Interviewer: The target is a TetR family transcriptional regulator from Slackia heliotrinireducens: MARKRNEETVAAIRKAAFEIMLESGYVACTYTELAKLTGIPRTTVQHYLPEKNMIANEFMSCIAELCLQHGRMLAGEDQRPVVVYFLTGQTSHGLYYSTPGLRQFLLDVSASRDLQYAVTPDFYDWYLQMQDIEAPDVCDSVQDAMTFDNGGVYEVHYKCIKDGRVPNIAFLNRRALETLAGIMGVSSEEFDDVVKRYSIDNDTLLKAGAELAAKLRP

The starting binder is a nanobody, numbered sequentially along its chain: QVQLQESGGGLVQAGGSLRLSCAASGNVFGIKITGWYRQAPGKERELVASISLIGSTKYADSVKGRFTISRDNAKNTVYLQMNSLKPEDTAVYYCAAAKESSRGGRPLLEEEYDYWGQGTQVTVSS

Modelled complex:
């Protein structure tokens, strides 16, 4: 009764938000548009979703899960965490660049401090857990390096989308992973080998991304 | 405010199976991690399994290979499939959830979970 109506309202808001973000990006996902698309009063939508960034975090997390599944599939028998992470990141960028709506979403994220860090900690936790390593508190210098890498990646996305081009996705993901791979004990030789073996060209990543984007539709 | 409701507990013979459910309701957007904890009589509460919103899972050594955690985002529900149950699995099982999945890159500590269910009893007879 109350729980079933709550589930129906949450599902309607989620479906509408995902549809808008897939087609038009995050900025277009306003409470007014959510209310219009769902038929739910704006004040009720705001009650269920008091901070809109929470639904964007959920959207990005669904993308991250889908891309992790694809990265595991691409890794085949080589399920080393550094391989899966590198393939997952490339898949993720291929997905975001694959459609105009997802490019706009990535642009909106690249302009938002709150959204830029929504899923990166989840992937970091995943990597540590796959290495069977207890994650101690990371020292300030390592945190600064990871913040530098994350910020740099999003700045590249911002500039590339504004300029109407796709970055070299494999190179960008090599750069993004470099600090994490190092602190997890992956040697420079092993890391170079992983990059050489598992770099995927943009056209292949964009084709796979378009196919994956169809799975995000509610 | 988020409410968590466990179900699926009960009495089962050793070697049997149970499936626990944790249904979340209320302001559920932004939950990033859900975990199952258990507390046997006279013991401290311990993590059994956890799952993040991206599908990352963690298991206690004592349950690896026997228990599987899974998620249905459409229903805001997390499941714990418990196979090959042993008498030492007897405990009250608690669902817990948080809107942050880590702090500074580390796994979430028990005290950092924001929401807790009331618990469901699992009893495994020999």
């Amino acid at each position: 009764m109350a729980r079933k109506r709550n589930e129906e309202t949450v599902a309607a808001i989620r479906k509408a938000a995902f549809e808008i973000m897939l087609e038009s990006g995050y900025v277009a996902c306003t409470y007014t548009e959510l209310a219009k698309l769902t038929g739910i009063p704006r004040t009720t939508v705001q009650h269920y979703l008091p901070e809109k960034n929470m639904i964007a975090n959920e959207f990005m997390s669904c993308i991250a899960e889908l891309c992790l599944q694809h990265g595991r599939m691409l890794a085949g028998e080589d399920q080393r965490p550094v391989v899966v992470y590198f393939l997952t990141g490339q898949t993720s960028h291929g997905l975001y660049y694959s459609t105009p709506g997802l490019r706009q979403f990535l642009l909106d994220v690249s302009a938002s401090r709150d959204l830029q860090y929504a899923v990166t900690p989840d992937f970091y936790d995943w990597y540590l857990q796959m290495q069977d390593i207890e994650a101690p508190d990371v020292c300030d210098s390592v945190q600064d390096a990871m913040t530098f890498d994350n910020g740099g990646v999003y700045e590249v996305h911002y500039k590339c989308i504004k300029d109407g081009r796709v970055p070299n996705i494999a190179f960008l993901n090599r750069r993004a992973l470099e600090t994490l791979a190092g602190i997890m004990g992956v040697s420079s030789e092993e890391f170079d080998d992983v990059v050489k073996r598992y770099s995927i060209d943009n056209d292949t990543l964009l084709k796979a991304g378009a196919e994956l984007a169809a799975k995000l539709r509610p | 405010q988020v409410q968590l409701q466990e179900s699926g507990g009960g009495l089962v013979q050793a070697g049997g199976s149970l499936r626990l459910s944790c249904a979340a309701s209320g302001n559920v957007f932004g939950i990033k991690i859900t975990g199952w904890y258990r507390q046997a009589p006279g013991k401290e509460r311990e993590l059994v399994a956890s799952i993040s919103l991206i599908g990352s899972t963690k298991y206690a050594d004592s349950v690896k290979g026997r228990f599987t955690i899974s998620r249905d985002n459409a229903k805001n529900t997390v499941y714990l499939q418990m196979n090959s149950l042993k008498p030492e699995d007897t405990a009250v099982y608690y669902c817990a959830a948080a809107k942050e999945s880590s702090r500074g890159g580390r796994p979430l500590l028990e005290e950092e979970y924001d929401y807790w269910g009331q618990g469901t009893q699992v009893t495994v007879s020999s």

Designer: All structures and effects here come from computation, not experiment.

Interviewer: The binder's Ile54, in CDR2, rests against target Ser61 and Ala64, while its Lys58 has no stable contact. Would lysine in place of Ile54, with serine in place of Lys58, hurt its grip?

Designer: Yes, predicted binding weakens greatly. Lys54 keeps those neighbors and adds target Pro121, and Ser58 grazes target Leu128, but binder Lys32 loses its salt bridge to target Asp122. That loss may matter, though neither replacement can be singled out.

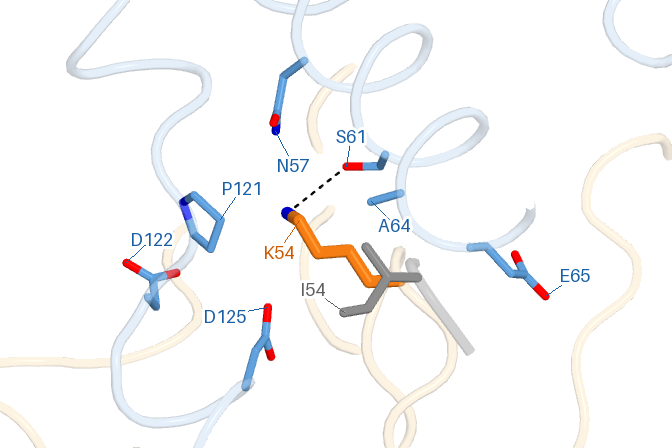
Lysine replaces Ile54 near target Ser61, Ala64 and Pro121, with the old side chain gray, the new orange and target residues blue. The close-ups each come from a single predicted structure, whose polar contacts are dashed; only those that persist from model to model count as bonds in the text.

Interviewer: Binder Gly26 brushes target Asn6 and Tyr48, and binder Ser56 hydrogen-bonds to target Gln129. Does histidine in place of Gly26, with arginine in place of Ser56, leave affinity intact?

Designer: No, the prediction is far worse, with no reliable docking arrangement. Either larger side chain could crowd the interface.

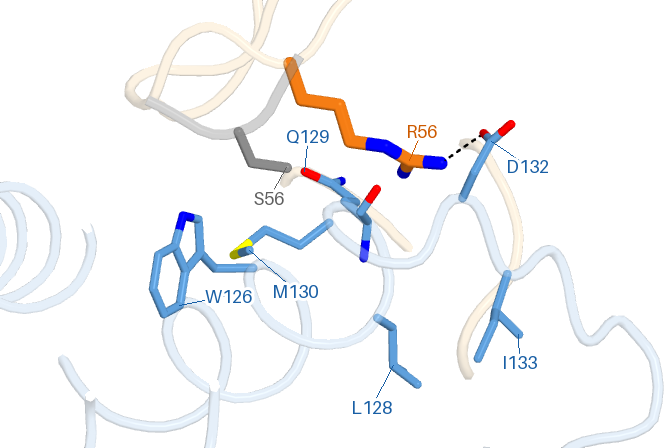
Arginine replaces Ser56 near target Trp126 and Gln129.

Interviewer: Lys32, in CDR1, bridges to target Asp122 and hydrogen-bonds to the target's Ala118 backbone. How does tyrosine in place of Lys32 look?

Designer: Very poor in the prediction, which cannot place the binder with confidence. Tyrosine lacks the positive charge, so the salt bridge is probably an anchor.

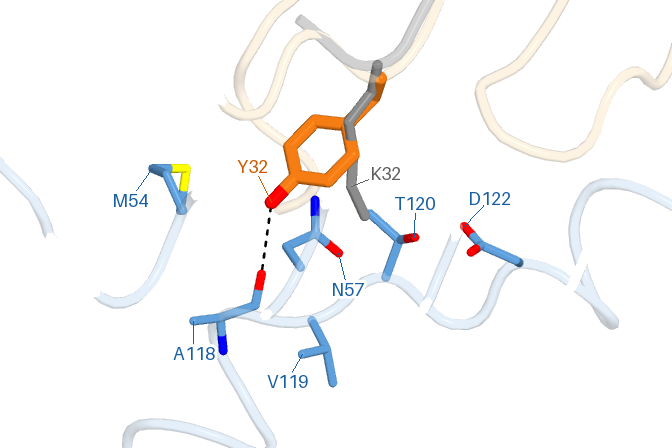
Tyrosine replaces Lys32 near target Ala118 and Asp122.

Interviewer: Binder Ile54 touches target Ser61 and Ala64, and Ser56 bonds to target Gln129. Estimate the effect of threonine in place of Ile54 plus histidine in place of Ser56.

Designer: It likely impairs binding. Thr54 meets target Ser61 and Trp126, while His56 lies against Gln129 and bonds to its backbone. Reduced nonpolar surface at 54 may contribute, but the effects are entangled.

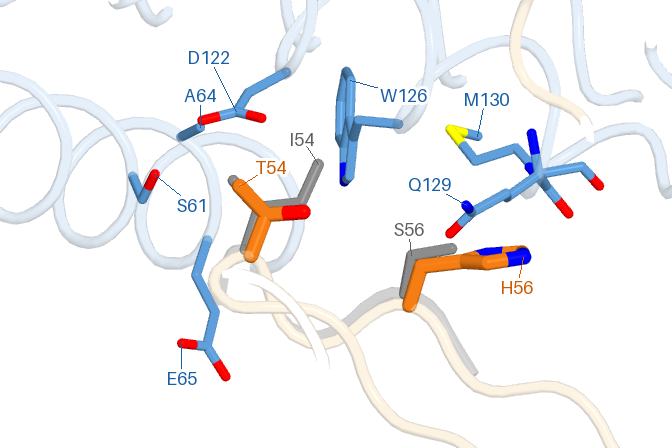
Threonine and histidine replace Ile54 and Ser56 near target Ser61, Trp126 and Gln129.

Interviewer: Binder Val28 sits against target Val10, and Gly104, in CDR3, skims target Val138 and Gln143. Will tryptophan in place of Val28, with leucine in place of Gly104, engage the target more strongly?

Designer: No, the computed outcome is much worse, without a dependable bound structure. Both add bulk, and either might be too large.

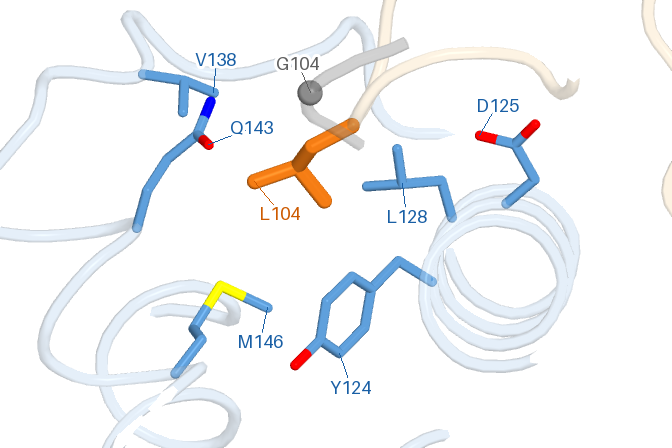
Leucine replaces Gly104 near target Val138 and Gln143.

Interviewer: Binder Gly26 lightly contacts target Asn6 and Tyr48, and binder Lys99 has no lasting partner. Would threonine in place of Gly26, with arginine in place of Lys99, hurt the grip?

Designer: Yes, the prediction worsens sharply and the placement becomes uncertain. CDR1 may need glycine's flexibility, though Arg99 could also be responsible.

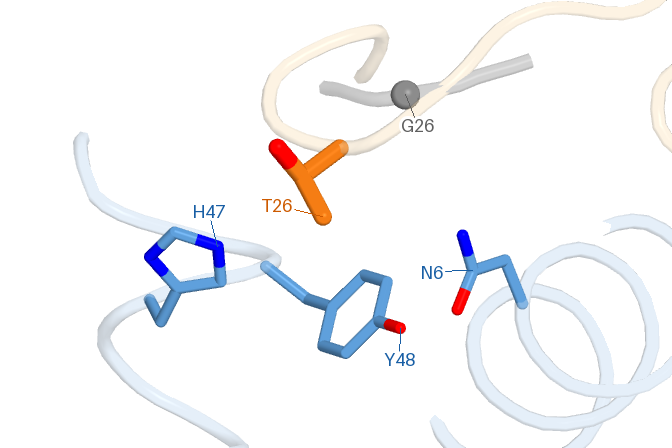
Threonine replaces Gly26 near target Asn6 and Tyr48.

Interviewer: Ser102, in CDR3, hydrogen-bonds to target Asp125. Does valine in place of Ser102 leave affinity intact?

Designer: Predicted affinity actually increases, and this variant becomes the baseline. Valine nestles against target Pro121 and Asp125, and binder Lys32 gains a hydrogen bond to target Asn57. Covering the nonpolar proline ring seems worth more than serine's bond.

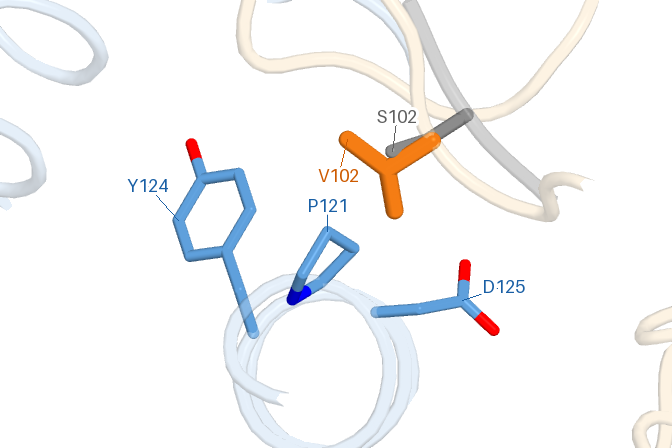
Valine replaces Ser102 near target Pro121 and Asp125.

Interviewer: Binder Ser56 now only grazes target Asp125, Trp126 and Gln129. How does phenylalanine in place of Ser56 look?

Designer: Poor; modelled binding deteriorates. The ring reaches target Leu68, Trp126 and Met130, but binder Lys32 loses its bond to Asn57. Accommodating that hydrophobic bulk may shift the binder.

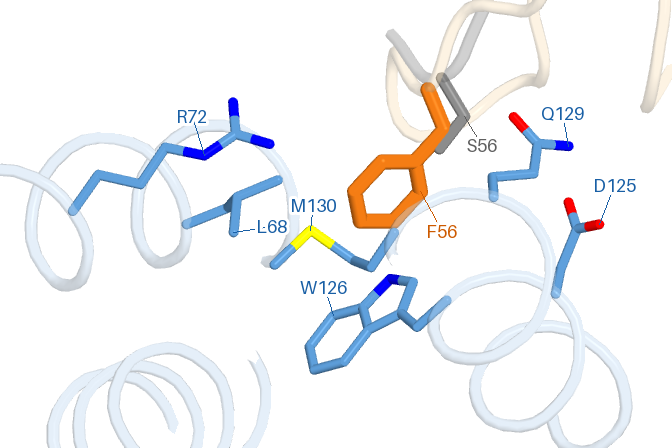
Phenylalanine replaces Ser56 near target Leu68, Trp126 and Met130.

Interviewer: Asn27, in CDR1, leans on target Pro50. Estimate the effect of histidine in place of Asn27.

Designer: It likely maintains binding, so the baseline stays. Histidine bonds to the target's His47 backbone instead, apparently an even trade.

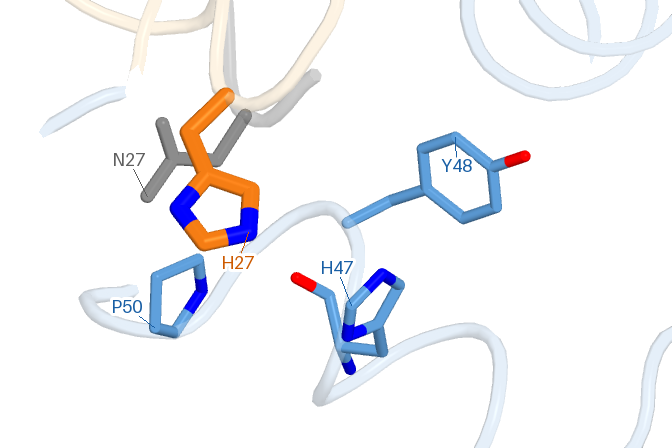
Histidine replaces Asn27 near target His47 and Pro50.

Interviewer: Binder Gly26 skims target Asn6, Val10 and Tyr48. Will phenylalanine in place of Gly26 engage the target more strongly?

Designer: No, far less strongly in the model. Its backbone bonds to Asn6, but binder Lys32's bond to Asn57 disappears. Every variant replacing this glycine has fared badly, suggesting little room or a need for flexibility.

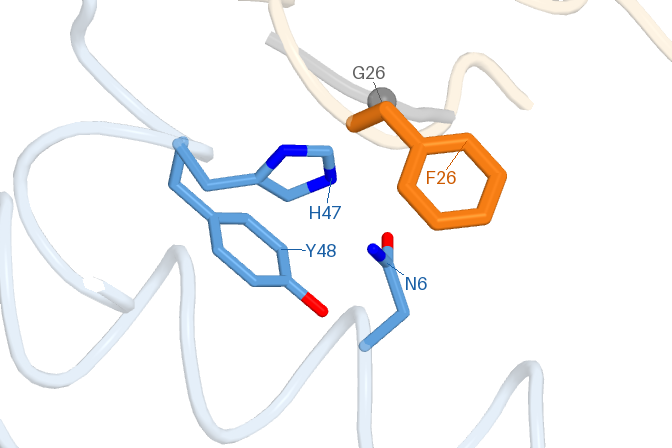
Phenylalanine replaces Gly26 near target Asn6 and Tyr48.

Interviewer: Binder Phe29 fits among target Val10, Ile13, Arg14, Tyr48, Leu49 and Ile55, while binder Pro107 brushes target Leu128. Would leucine in place of Phe29, with alanine in place of Pro107, hurt the grip?

Designer: Yes, predicted binding falls steeply. Leu29 retains only Val10 and Leu49, and Ala107 has no stable partner. Binder Gly26 gains a backbone bond to Asn6, but the binder's Asn27, Lys32 and Ile54 each lose a contact. An underfilled pocket is plausible, as is a looser CDR3 without proline.

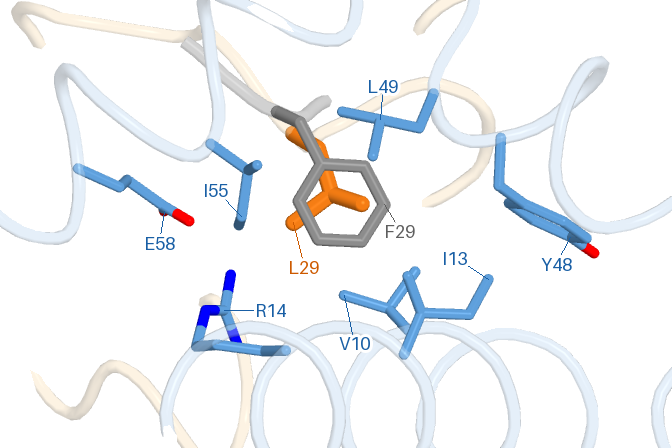
Leucine replaces Phe29 near target Val10, Ile13 and Leu49.

Interviewer: Binder Val28 still touches target Val10. Does tryptophan in place of Val28, by itself, leave affinity intact?

Designer: No, the prediction is far worse and yields no trustworthy complex. Tryptophan alone is enough for this, probably because its double ring cannot fit beside that helix.

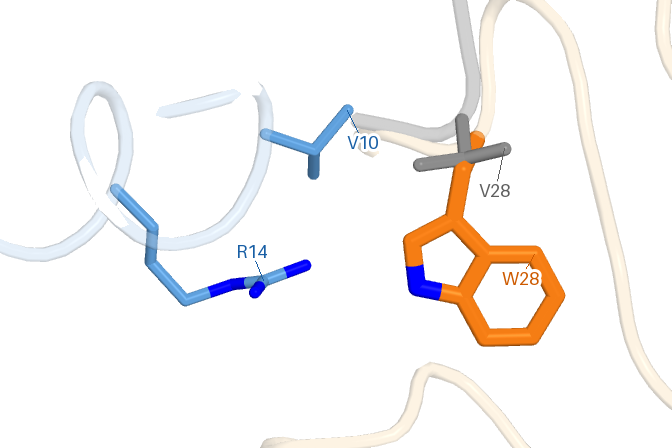
Tryptophan replaces Val28 near target Val10 and Arg14.

Interviewer: Binder Ile54 now contacts target Ala64, Glu65, Asp122 and Phe123, and Val102 covers target Pro121 and Asp125. How does valine in place of Ile54, with methionine in place of Val102, look?

Designer: Very poor; computed binding deteriorates greatly. Val54 meets target Ser61 and Trp126 instead, and Met102 keeps only Asp125. Binder Ser101 gains a bond to Asp122, while Lys32 loses its bond to Asn57. Looser packing at either position could explain the decline.

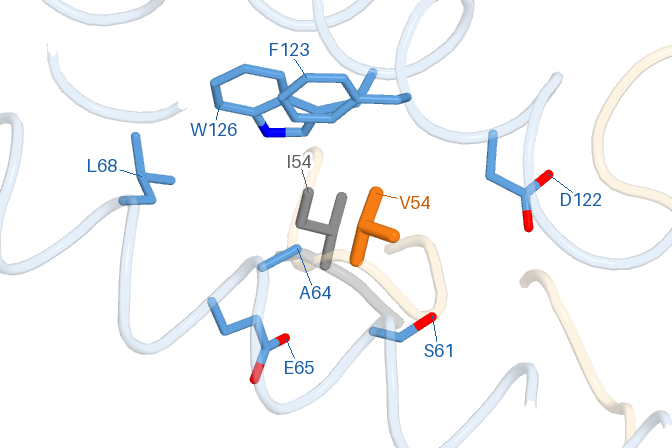
Valine replaces Ile54 near target Ser61, Ala64, Phe123 and Trp126.

Interviewer: Binder Phe29 occupies the pocket around target Val10, Ile13 and Leu49, and binder Lys58 now forms a salt bridge with target Glu134. Estimate the effect of isoleucine in place of Phe29 plus arginine in place of Lys58.

Designer: It likely improves binding, and both replacements join the baseline. Ile29 gives up target Arg14 and Tyr48 but adds Met54 and Glu58. Arg58 bridges to target Asp125 and lies along Gln129. Binder Gly26 and Ser101 gain bonds to Asn6 and Asp122, respectively, although the Lys32 bond to Asn57 and the Ile54 contact with Glu65 go. Better pocket fit, the new salt bridge or both may be responsible.

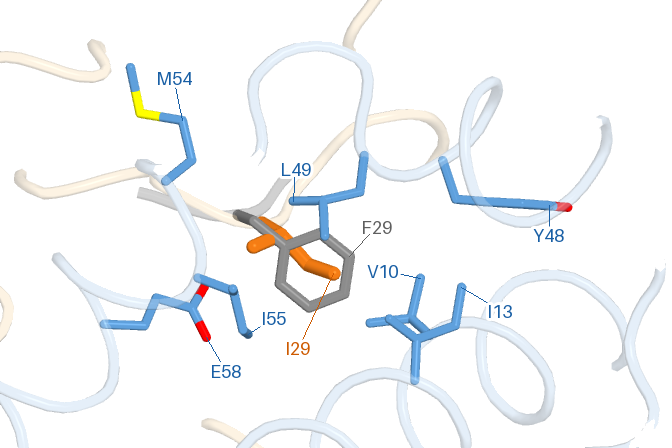
Isoleucine replaces Phe29 near target Val10, Leu49, Met54 and Ile55.

Interviewer: Binder Val102 rests on target Pro121 and Asp125. Will serine in place of Val102 engage the target more strongly in this baseline?

Designer: No, less strongly, by prediction. Serine bonds to target Asp122 but gives up valine's contacts, again suggesting that nonpolar coverage matters more here.

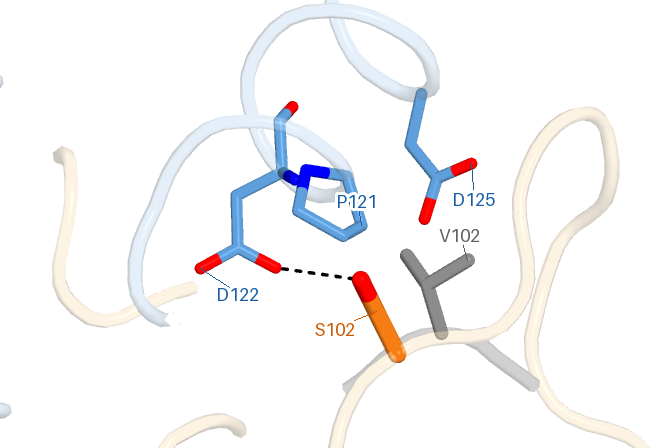
Serine replaces Val102 near target Pro121, Asp122 and Asp125.

Interviewer: Binder Ile29 touches target Val10, Ile13, Leu49, Met54, Ile55 and Glu58. Would tyrosine in place of Ile29 hurt the grip?

Designer: Yes, it is expected to weaken binding. Tyrosine reaches Arg14 and Tyr48 and bonds to the Val10 backbone, but binder Gly26 and Gly30 lose their backbone bonds to target Asn6 and Glu58. The larger side chain may displace CDR1.

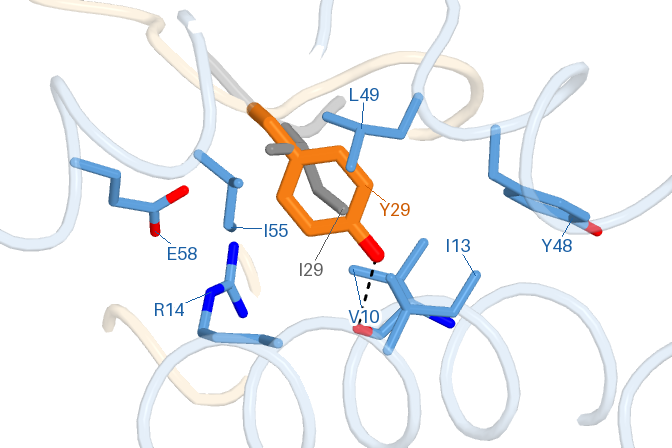
Tyrosine replaces Ile29 near target Val10, Arg14 and Tyr48.

Interviewer: Ser101, in CDR3, hydrogen-bonds to target Asp122. Does tyrosine in place of Ser101 leave affinity intact?

Designer: No, predicted affinity drops. The ring lies against target Pro121 and Asp122, while binder Val102 loses its contacts with Pro121 and Asp125. Tyrosine seems to sacrifice a bond and dislodge its neighbor.

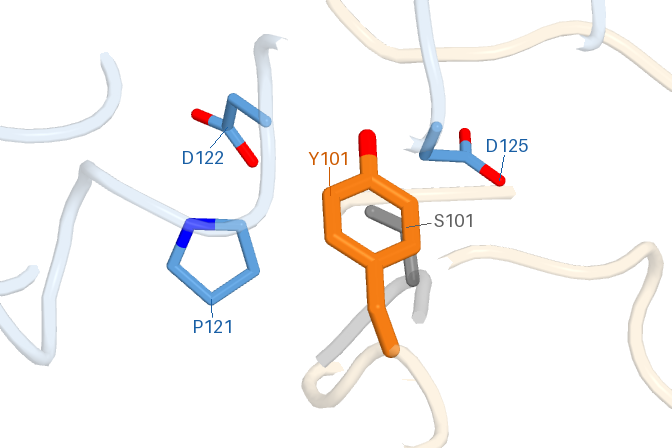
Tyrosine replaces Ser101 near target Pro121 and Asp122.

Interviewer: Which design is best overall?

Designer: The one carrying Ile29, Arg58 and Val102, with a confidently modelled interface and predicted binding far better than the start: QVQLQESGGGLVQAGGSLRLSCAASGNVIGIKITGWYRQAPGKERELVASISLIGSTRYADSVKGRFTISRDNAKNTVYLQMNSLKPEDTAVYYCAAAKESVRGGRPLLEEEYDYWGQGTQVTVSS

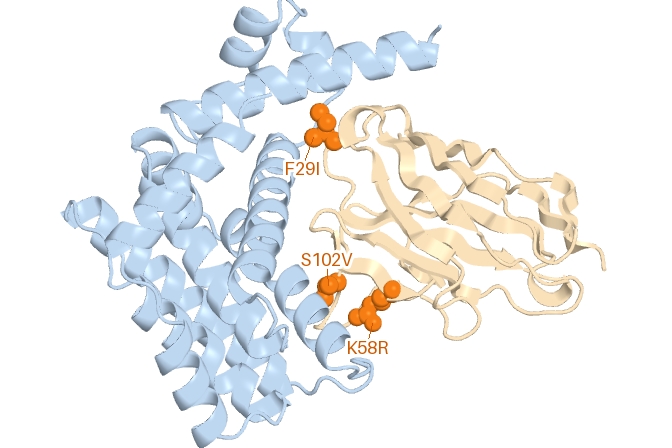
The final complex shows the target in pale blue, the binder in pale orange and side chains differing from the start as orange spheres.

Interviewer: What does this target want from a binder?

Designer: The predictions favor compact hydrophobic side chains: binder Ile29 in the pocket lined by target Val10, Ile13, Leu49 and Ile55, Val28 beside Val10, and Val102 over Pro121. Binder Ile54, against target Ala64 and Phe123, also looks worth keeping, though it is never replaced alone.

Positive charges suit the target's acidic residues. Binder Lys32 pairs with Asp122, Arg71 with Glu65, and Arg58 with Asp125, although Arg58's benefit cannot be separated from Ile29's.

Small residues are favored elsewhere in the binder, with glycine at 26 and serine at 56 and 101, while position 27 tolerates histidine. The predictions argue against losing Lys32's charge, placing aromatic rings at 26, 28, 56 or 101, or putting tyrosine at 29. Extra contacts from a bulky residue often come at the expense of others nearby.